The target is a PemK/MazF family toxin from a type II toxin-antitoxin system of Bacteroidota, possibly just one domain of it: MLIRPVVILAETSLDITTCFITTQVQWQESTDALLTPNIINGLKKPSLIRTSKIATLSKSLVKGVLGRLTVTEIANLDTKLKLLLQIS

The starting binder is a miniprotein of 90 residues: QKKVKIKNKKFFKKQKFSISDFYDSGAFDLKEAKKKAKGVKPSEISAKNSQVVFLEFSKKEAKEAIKQAQKNQKKSAKLIEKRFSKKANQ

Co-folded model of the target and the binder:
């Protein structure tokens, strides 16, 4: 079985738009958002939200919720998305 | 009123996916997460913005997900523009 943690950016009735999360912090890109594990986000290791991996996929692929991003983590993610996508 | 536009639209045209993109469970305790998820239907999962979730695939499902992700590049761009347009109007 293949497993991928993701952050949900948006949804429709059938789909989710996601950024992938990776533990491969040694491969950090300038557009990655660093996540430190905490009780709110549900992660157990330092991780990156890889904004350069954006996928819209079926909600049926979601098998569980780990947590959510805090207000600060959302702000940082949005900054990195704006950088990647050239949004003012 | 304010509509946000993505200027780097080429990102979505150039983005590629492979099987390795769907293979990394090291960030969380998979056994614990599956235990908590037992009995929860996909329709009952609140797929809210900013949630951290995990996806699970067979190899067949991953190959289909690659096709879906490639096909949905324009949809991804539109939904992200909507995300930022909502924030700009708050």

The site spreads over much of the target. In the starting design, the binder's early loops and first helix cover target I54 and the stretch from L84 to I87, and a long loop crosses target I3, R4 and F20. The binder's strand, Q51 to F57, runs between target segments L2 to I8 and L61 to G67, while its third helix passes target T56, L9 and D78.

All structures and outcomes here are computed, not measured, with each change judged by how a predictive model rates the interface. Every substitution is in the binder. Each mutant is compared with the baseline, the best design so far, and its substitutions carry forward only if it does better.

What happens with L30P, in the second helix, and K48E, in a loop? Predicted binding is about unchanged. Proline leans against target I3 as leucine did, and position 48 goes from grazing target I8 and E11 to making no lasting contact. The charge reversal probably matters little so far out on the rim.

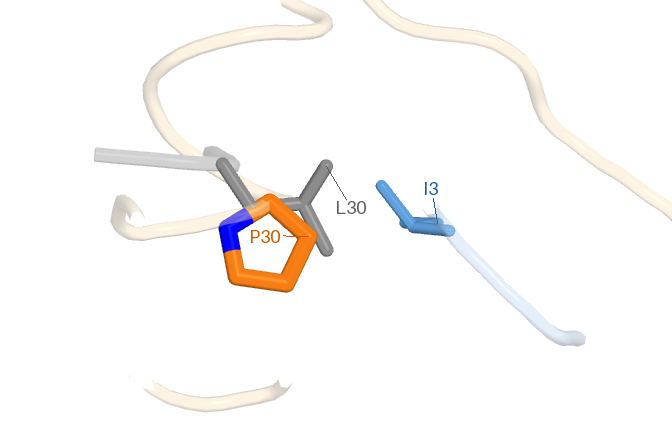
L30P beside target I3, with the old side chain in gray, the new one in orange and target residues in blue. Dashes in these pictures mark polar contacts in a single prediction; the description keeps to bonds found in a majority of the models.

How does the binder respond to E56H in the strand and L79S in the third helix? It performs much like the baseline in silico. Histidine gives up target M1 but keeps I3, K63 and the backbone hydrogen bond to L61, which needs no particular side chain. Serine trades leucine's contact with target T12 for a hydrogen bond to T17.

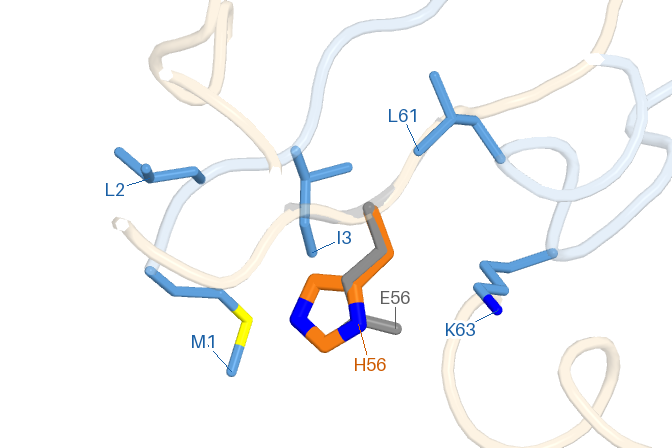
E56H with target M1, L2, I3, L61 and K63.

What about F11L in the first helix, with F17H in the following loop? This mutant is a poorer predicted binder. F11 spans target S52, I54, L84 and L85, whereas leucine reaches only L84. Histidine retains target K53 but loses F20, I54 and A55. Both substitutions uncover nonpolar surface, so either could be responsible.

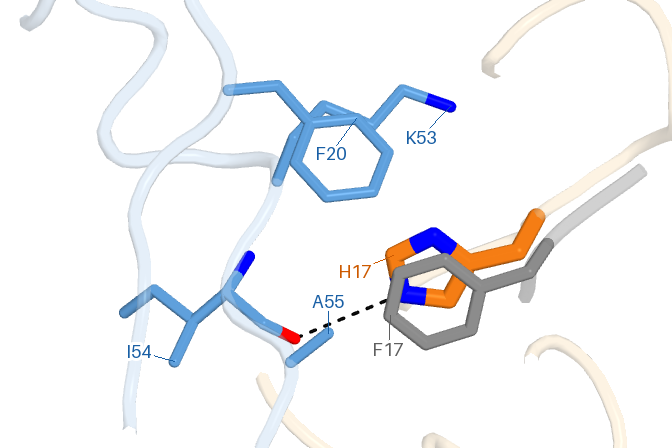
F17H with target F20, K53, I54 and A55.

Do the loop substitutions N8F and F22Y make a difference? They are predicted to diminish binding sharply. N8 hydrogen-bonds to the backbone of target L84 and L85; phenylalanine merely rests against L85, and binder K7 also loses its bond to target Q86. Tyrosine preserves the contacts of F22 with target I3 and F20, which makes position 8 the likelier cause.

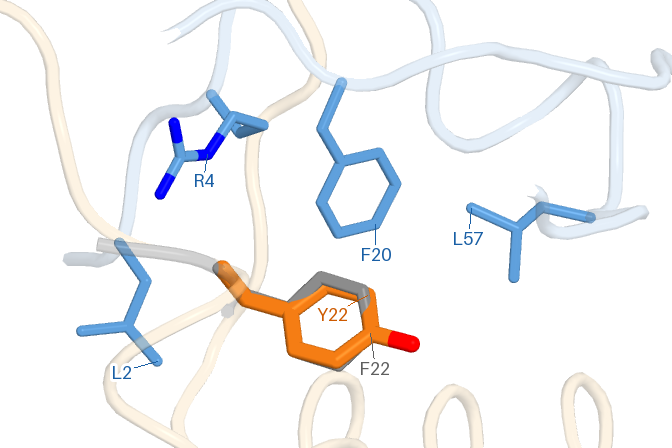
F22Y with target L2, R4, F20 and L57.

Where do F11I and F17Y leave the design? It underperforms in silico. Isoleucine holds target L84 and L85 but misses S52 and I54. Tyrosine gains a hydrogen bond to the backbone of target I54 while losing the phenylalanine's nonpolar contacts. This patch seems to favor broad hydrophobic coverage, though the two positions again change together.

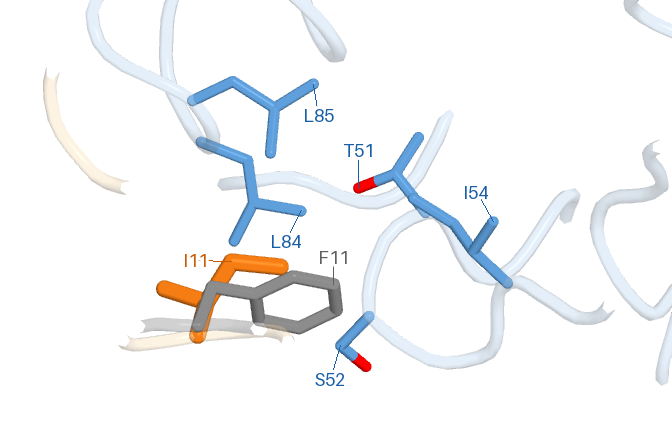
F11I with target T51, S52, I54, L84 and L85.

What comes of Q15I in a loop and F54H in the strand? The mutant is expected to be a weaker binder. Isoleucine has no amide to repeat glutamine's hydrogen bond to the backbone of target I54. Histidine maintains the strand pairing with target K63 and G64, but its smaller, more polar ring loses L66. Either loss could explain the decline.

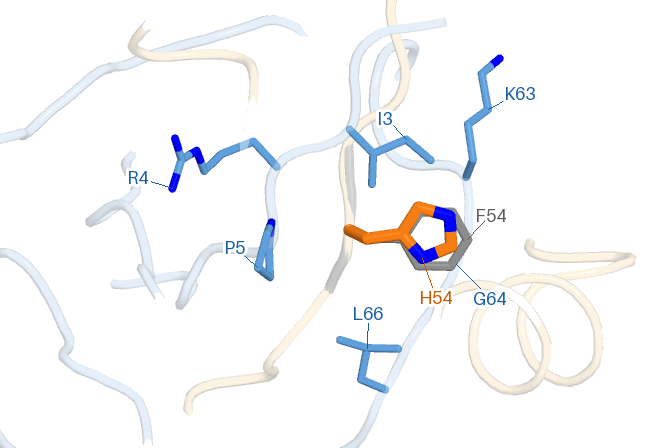
F54H with target I3, R4, P5, K63, G64 and L66.

How do N8Y and the third-helix substitution Q68Y fare? They yield a far poorer predicted binder. Y68 exchanges a hydrogen bond to the backbone of target S58 for one to D15. Y8 loses asparagine's bonds to target L84 and L85, and binder K7 comes unfastened from target L85 and Q86. A bulky ring at position 8 probably disturbs the whole loop.

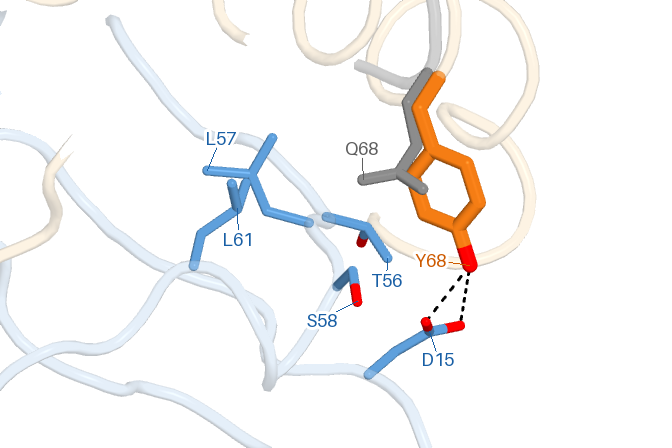
Q68Y with target D15, T56, L57, S58 and L61.

What is the effect of F12Q and L79K, in the first and third helices? The pair is predicted to diminish binding. F12 covers target I54 and L85, but polar glutamine finds no stable partner, and binder F11 slips off target S52 and L84. Lysine shifts from target T12 to A10 and T17. Since position 79 has already accepted a polar residue, F12Q is the stronger suspect.

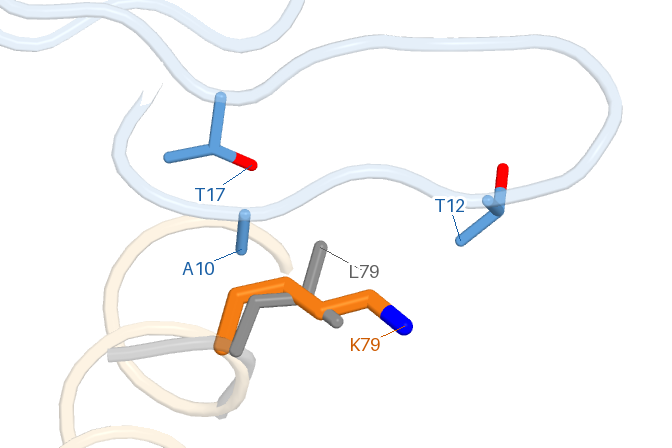
L79K with target A10, T12 and T17.

Does anything change with G26E in a loop and V52I in the strand? The mutant is expected to bind about as well as the baseline. Glutamate settles against target T23. The longer isoleucine reaches target I21 and N41 and loses R68, with its backbone still paired to L66 and G67. These new contacts bring no evident gain.

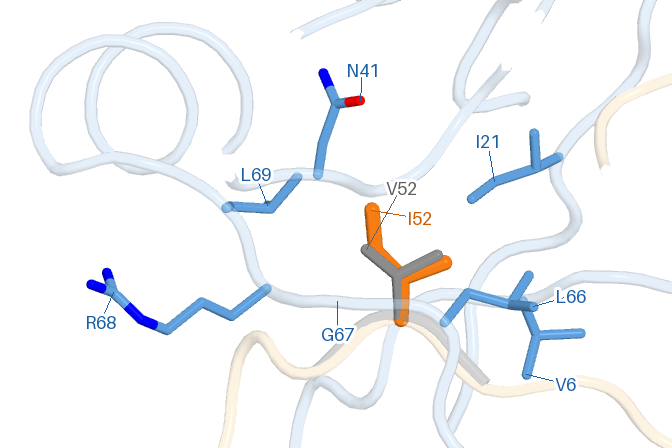
V52I with target V6, I21, N41, L66, G67, R68 and L69.

And F22L in the long loop, with I80M in the third helix? The result is roughly a tie in silico. Leucine stays against target F20, although the backbone bond to I3 goes. Methionine still covers target L9, I54 and L85, swapping T17 for L81. Both positions remain hydrophobic, which may be enough.

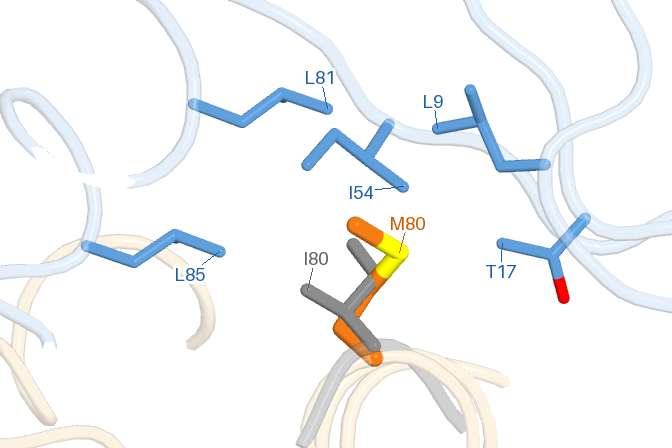
I80M with target L9, T17, I54, L81 and L85.

What follows from F54Y in the strand and R83G in the third helix? Predicted binding holds about level. Unlike histidine, tyrosine keeps target L66, and it adds I3. Glycine abandons arginine's salt bridge with target D78 and its hydrogen bond to the backbone of L9. Those links appear dispensable, unless the tyrosine offsets their loss.

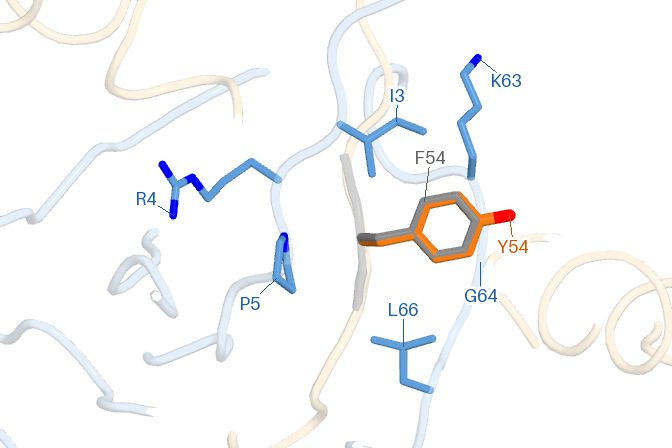
F54Y with target I3, R4, P5, K63, G64 and L66.

How does the design take the loop substitutions Y23S and V40F? This mutant outperforms the baseline in silico and replaces it. Serine touches target L2 just as tyrosine did. V40 has no regular partner, but phenylalanine lies across target V62, K63, G64 and V65, and binder N49 gains a backbone bond to target L69. The ring probably supplies the benefit by burying fresh surface, although it is not tested alone.

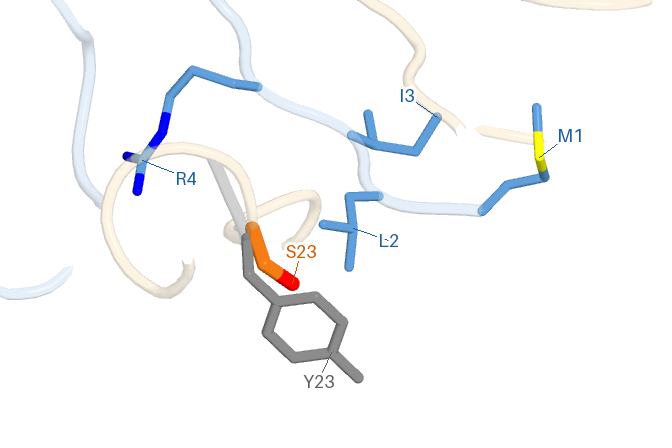
Y23S with target M1, L2, I3 and R4.

What do P42E in a loop and F57M at the strand's end do? They are predicted to boost binding, and this mutant becomes the baseline. Proline stands clear of the target, while glutamate meets target K59, whose charge complements its own, and hydrogen-bonds to the backbone of S60. Methionine keeps target L61 and the backbone bond to L2, though it no longer nestles against L2. The glutamate's contacts are a plausible source of the gain, but methionine may contribute.

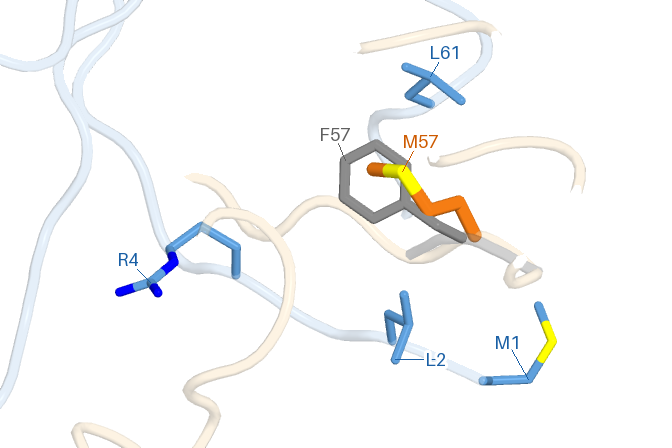
F57M with target M1, L2, R4 and L61.

What if the third helix receives F84I and K87R? The mutant is a poorer predicted binder. Arginine preserves the salt bridge with target D78 and adds I74. Isoleucine still meets target D78, K82 and I87 but falls short of L81, suggesting that the larger ring fills this hollow better. Some distant contacts also lapse, so the cause is uncertain.

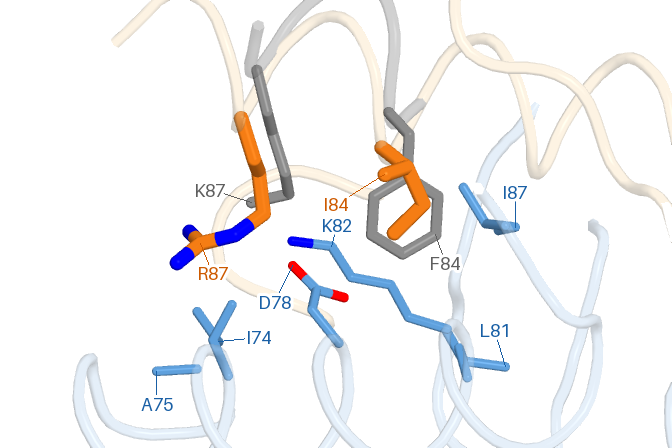
F84I and K87R with target I74, A75, D78, L81, K82 and I87.

How do Q73V and S76L, in the same helix, compare? They underperform in silico. Position 73 has little to do with the target either way. Leucine replaces serine's hydrogen bond to target T56 with contacts to T17, I54 and A55, while binder F11 loses target I54 and L85. The extra bulk may crowd an already occupied patch.

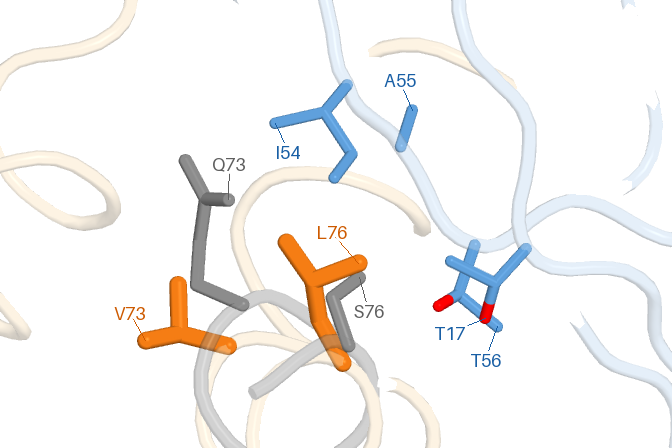
S76L and Q73V with target T17, I54, A55 and T56.

What results from K16R in a loop and L79I in the third helix? Expected binding stays much the same. Position 16 bonds to target K53 through its backbone, which arginine does equally well. Isoleucine moves from target T12 to T17, as serine did, another sign that position 79 is adaptable.

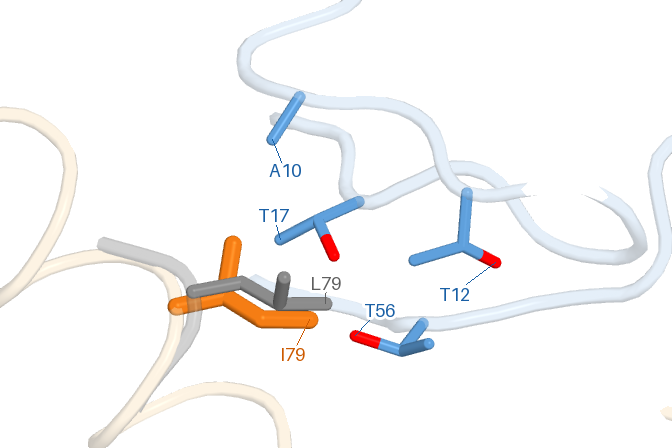
L79I with target A10, T12, T17 and T56.

What about the adjacent loop substitutions K7Q and N8E? The mutant is expected to be a much weaker binder. Neither new residue stays in touch with the target, so the backbone bonds to target L84, L85 and Q86 vanish, and binder F12 leaves target I54 and L85. Glutamate, like the aromatic residues tried at position 8, lacks the side-chain amide that probably secures this loop.

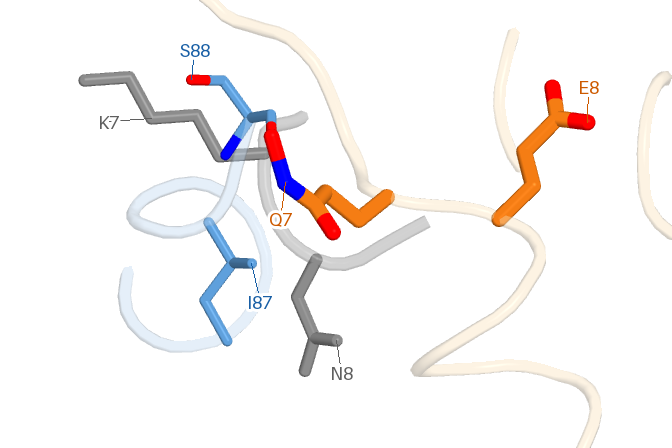
K7Q and N8E with target I87 and S88, the old binder laid onto the new pose.

How do D24I in the long loop and Q51W in the strand turn out? They are predicted to diminish binding. Isoleucine keeps the backbone bond to target I3, but cannot form aspartate's salt bridge with R4 or its hydrogen bonds to T22 and T23. Tryptophan retains glutamine's contacts with target I8 and V65, so the missing carboxylate is the more likely explanation.

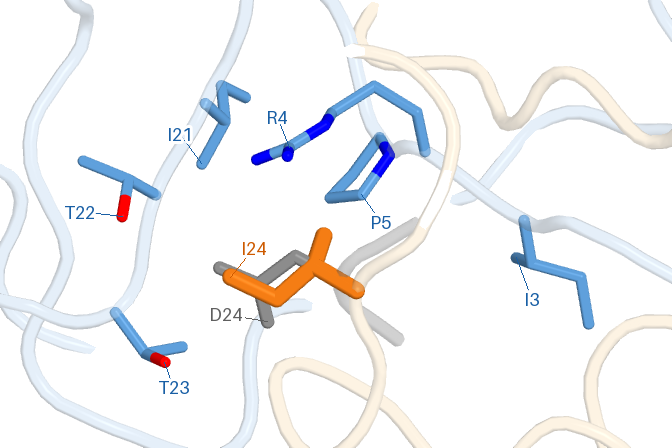
D24I with target I3, R4, P5, I21, T22 and T23.

What happens with the loop substitutions I19L and F40I? The mutant underperforms in silico. Position 19 only brushes target L2 with either residue. Isoleucine at 40 reaches target G64 but gives up V62, K63 and V65, supporting the idea that this surface suits a broad ring.

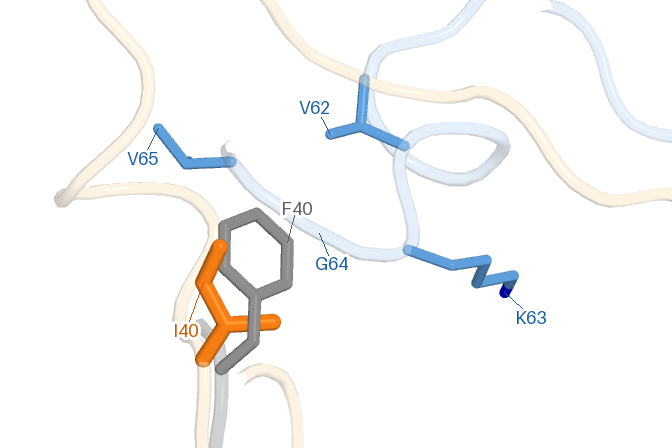
F40I with target V62, K63, G64 and V65.

The best design overall carries Y23S, V40F, P42E and F57M. It is a far better predicted binder than the start, and its interface is modelled with confidence: QKKVKIKNKKFFKKQKFSISDFSDSGAFDLKEAKKKAKGFKESEISAKNSQVVFLEMSKKEAKEAIKQAQKNQKKSAKLIEKRFSKKANQ

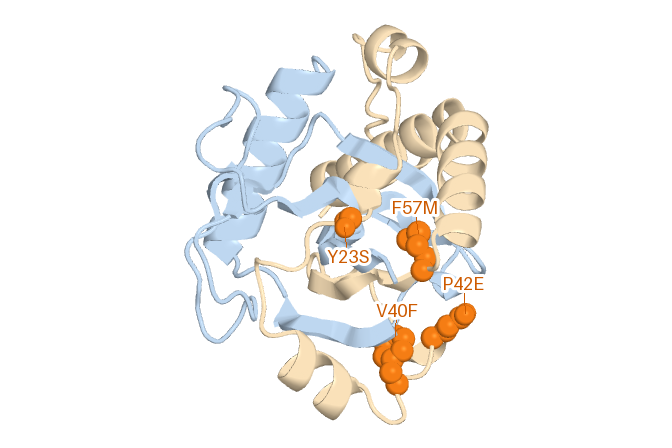
The final complex, with the target in pale blue, the binder in pale orange and side chains that differ from the start as orange spheres.

The predictions favor a binder whose strand pairs with both neighboring target segments and whose loops hold the surface around it. Since substitutions come in pairs, preferences at single positions remain inferences. The clearest is asparagine at binder position 8, bonding to the backbone of target L84 and L85. Phenylalanines at binder 11, 12 and 17 suit the patch around target I54, L85 and F20. Large rings also suit binder 40 over target V62 to V65, binder 54 against target L66, and binder 84 against target L81.

Polar partners are favored in particular places: binder D24 by target R4, binder E42 by target K59 and S60, binder Q15 by the backbone of target I54, and the small binder S76 by target T56. Binder positions 30, 48, 56, 79 and 83 appear more forgiving. The changes to avoid are replacing N8, shrinking or adding polarity to the rings on the target's hydrophobic patch, and trading well-placed hydrogen bonds for nonpolar bulk.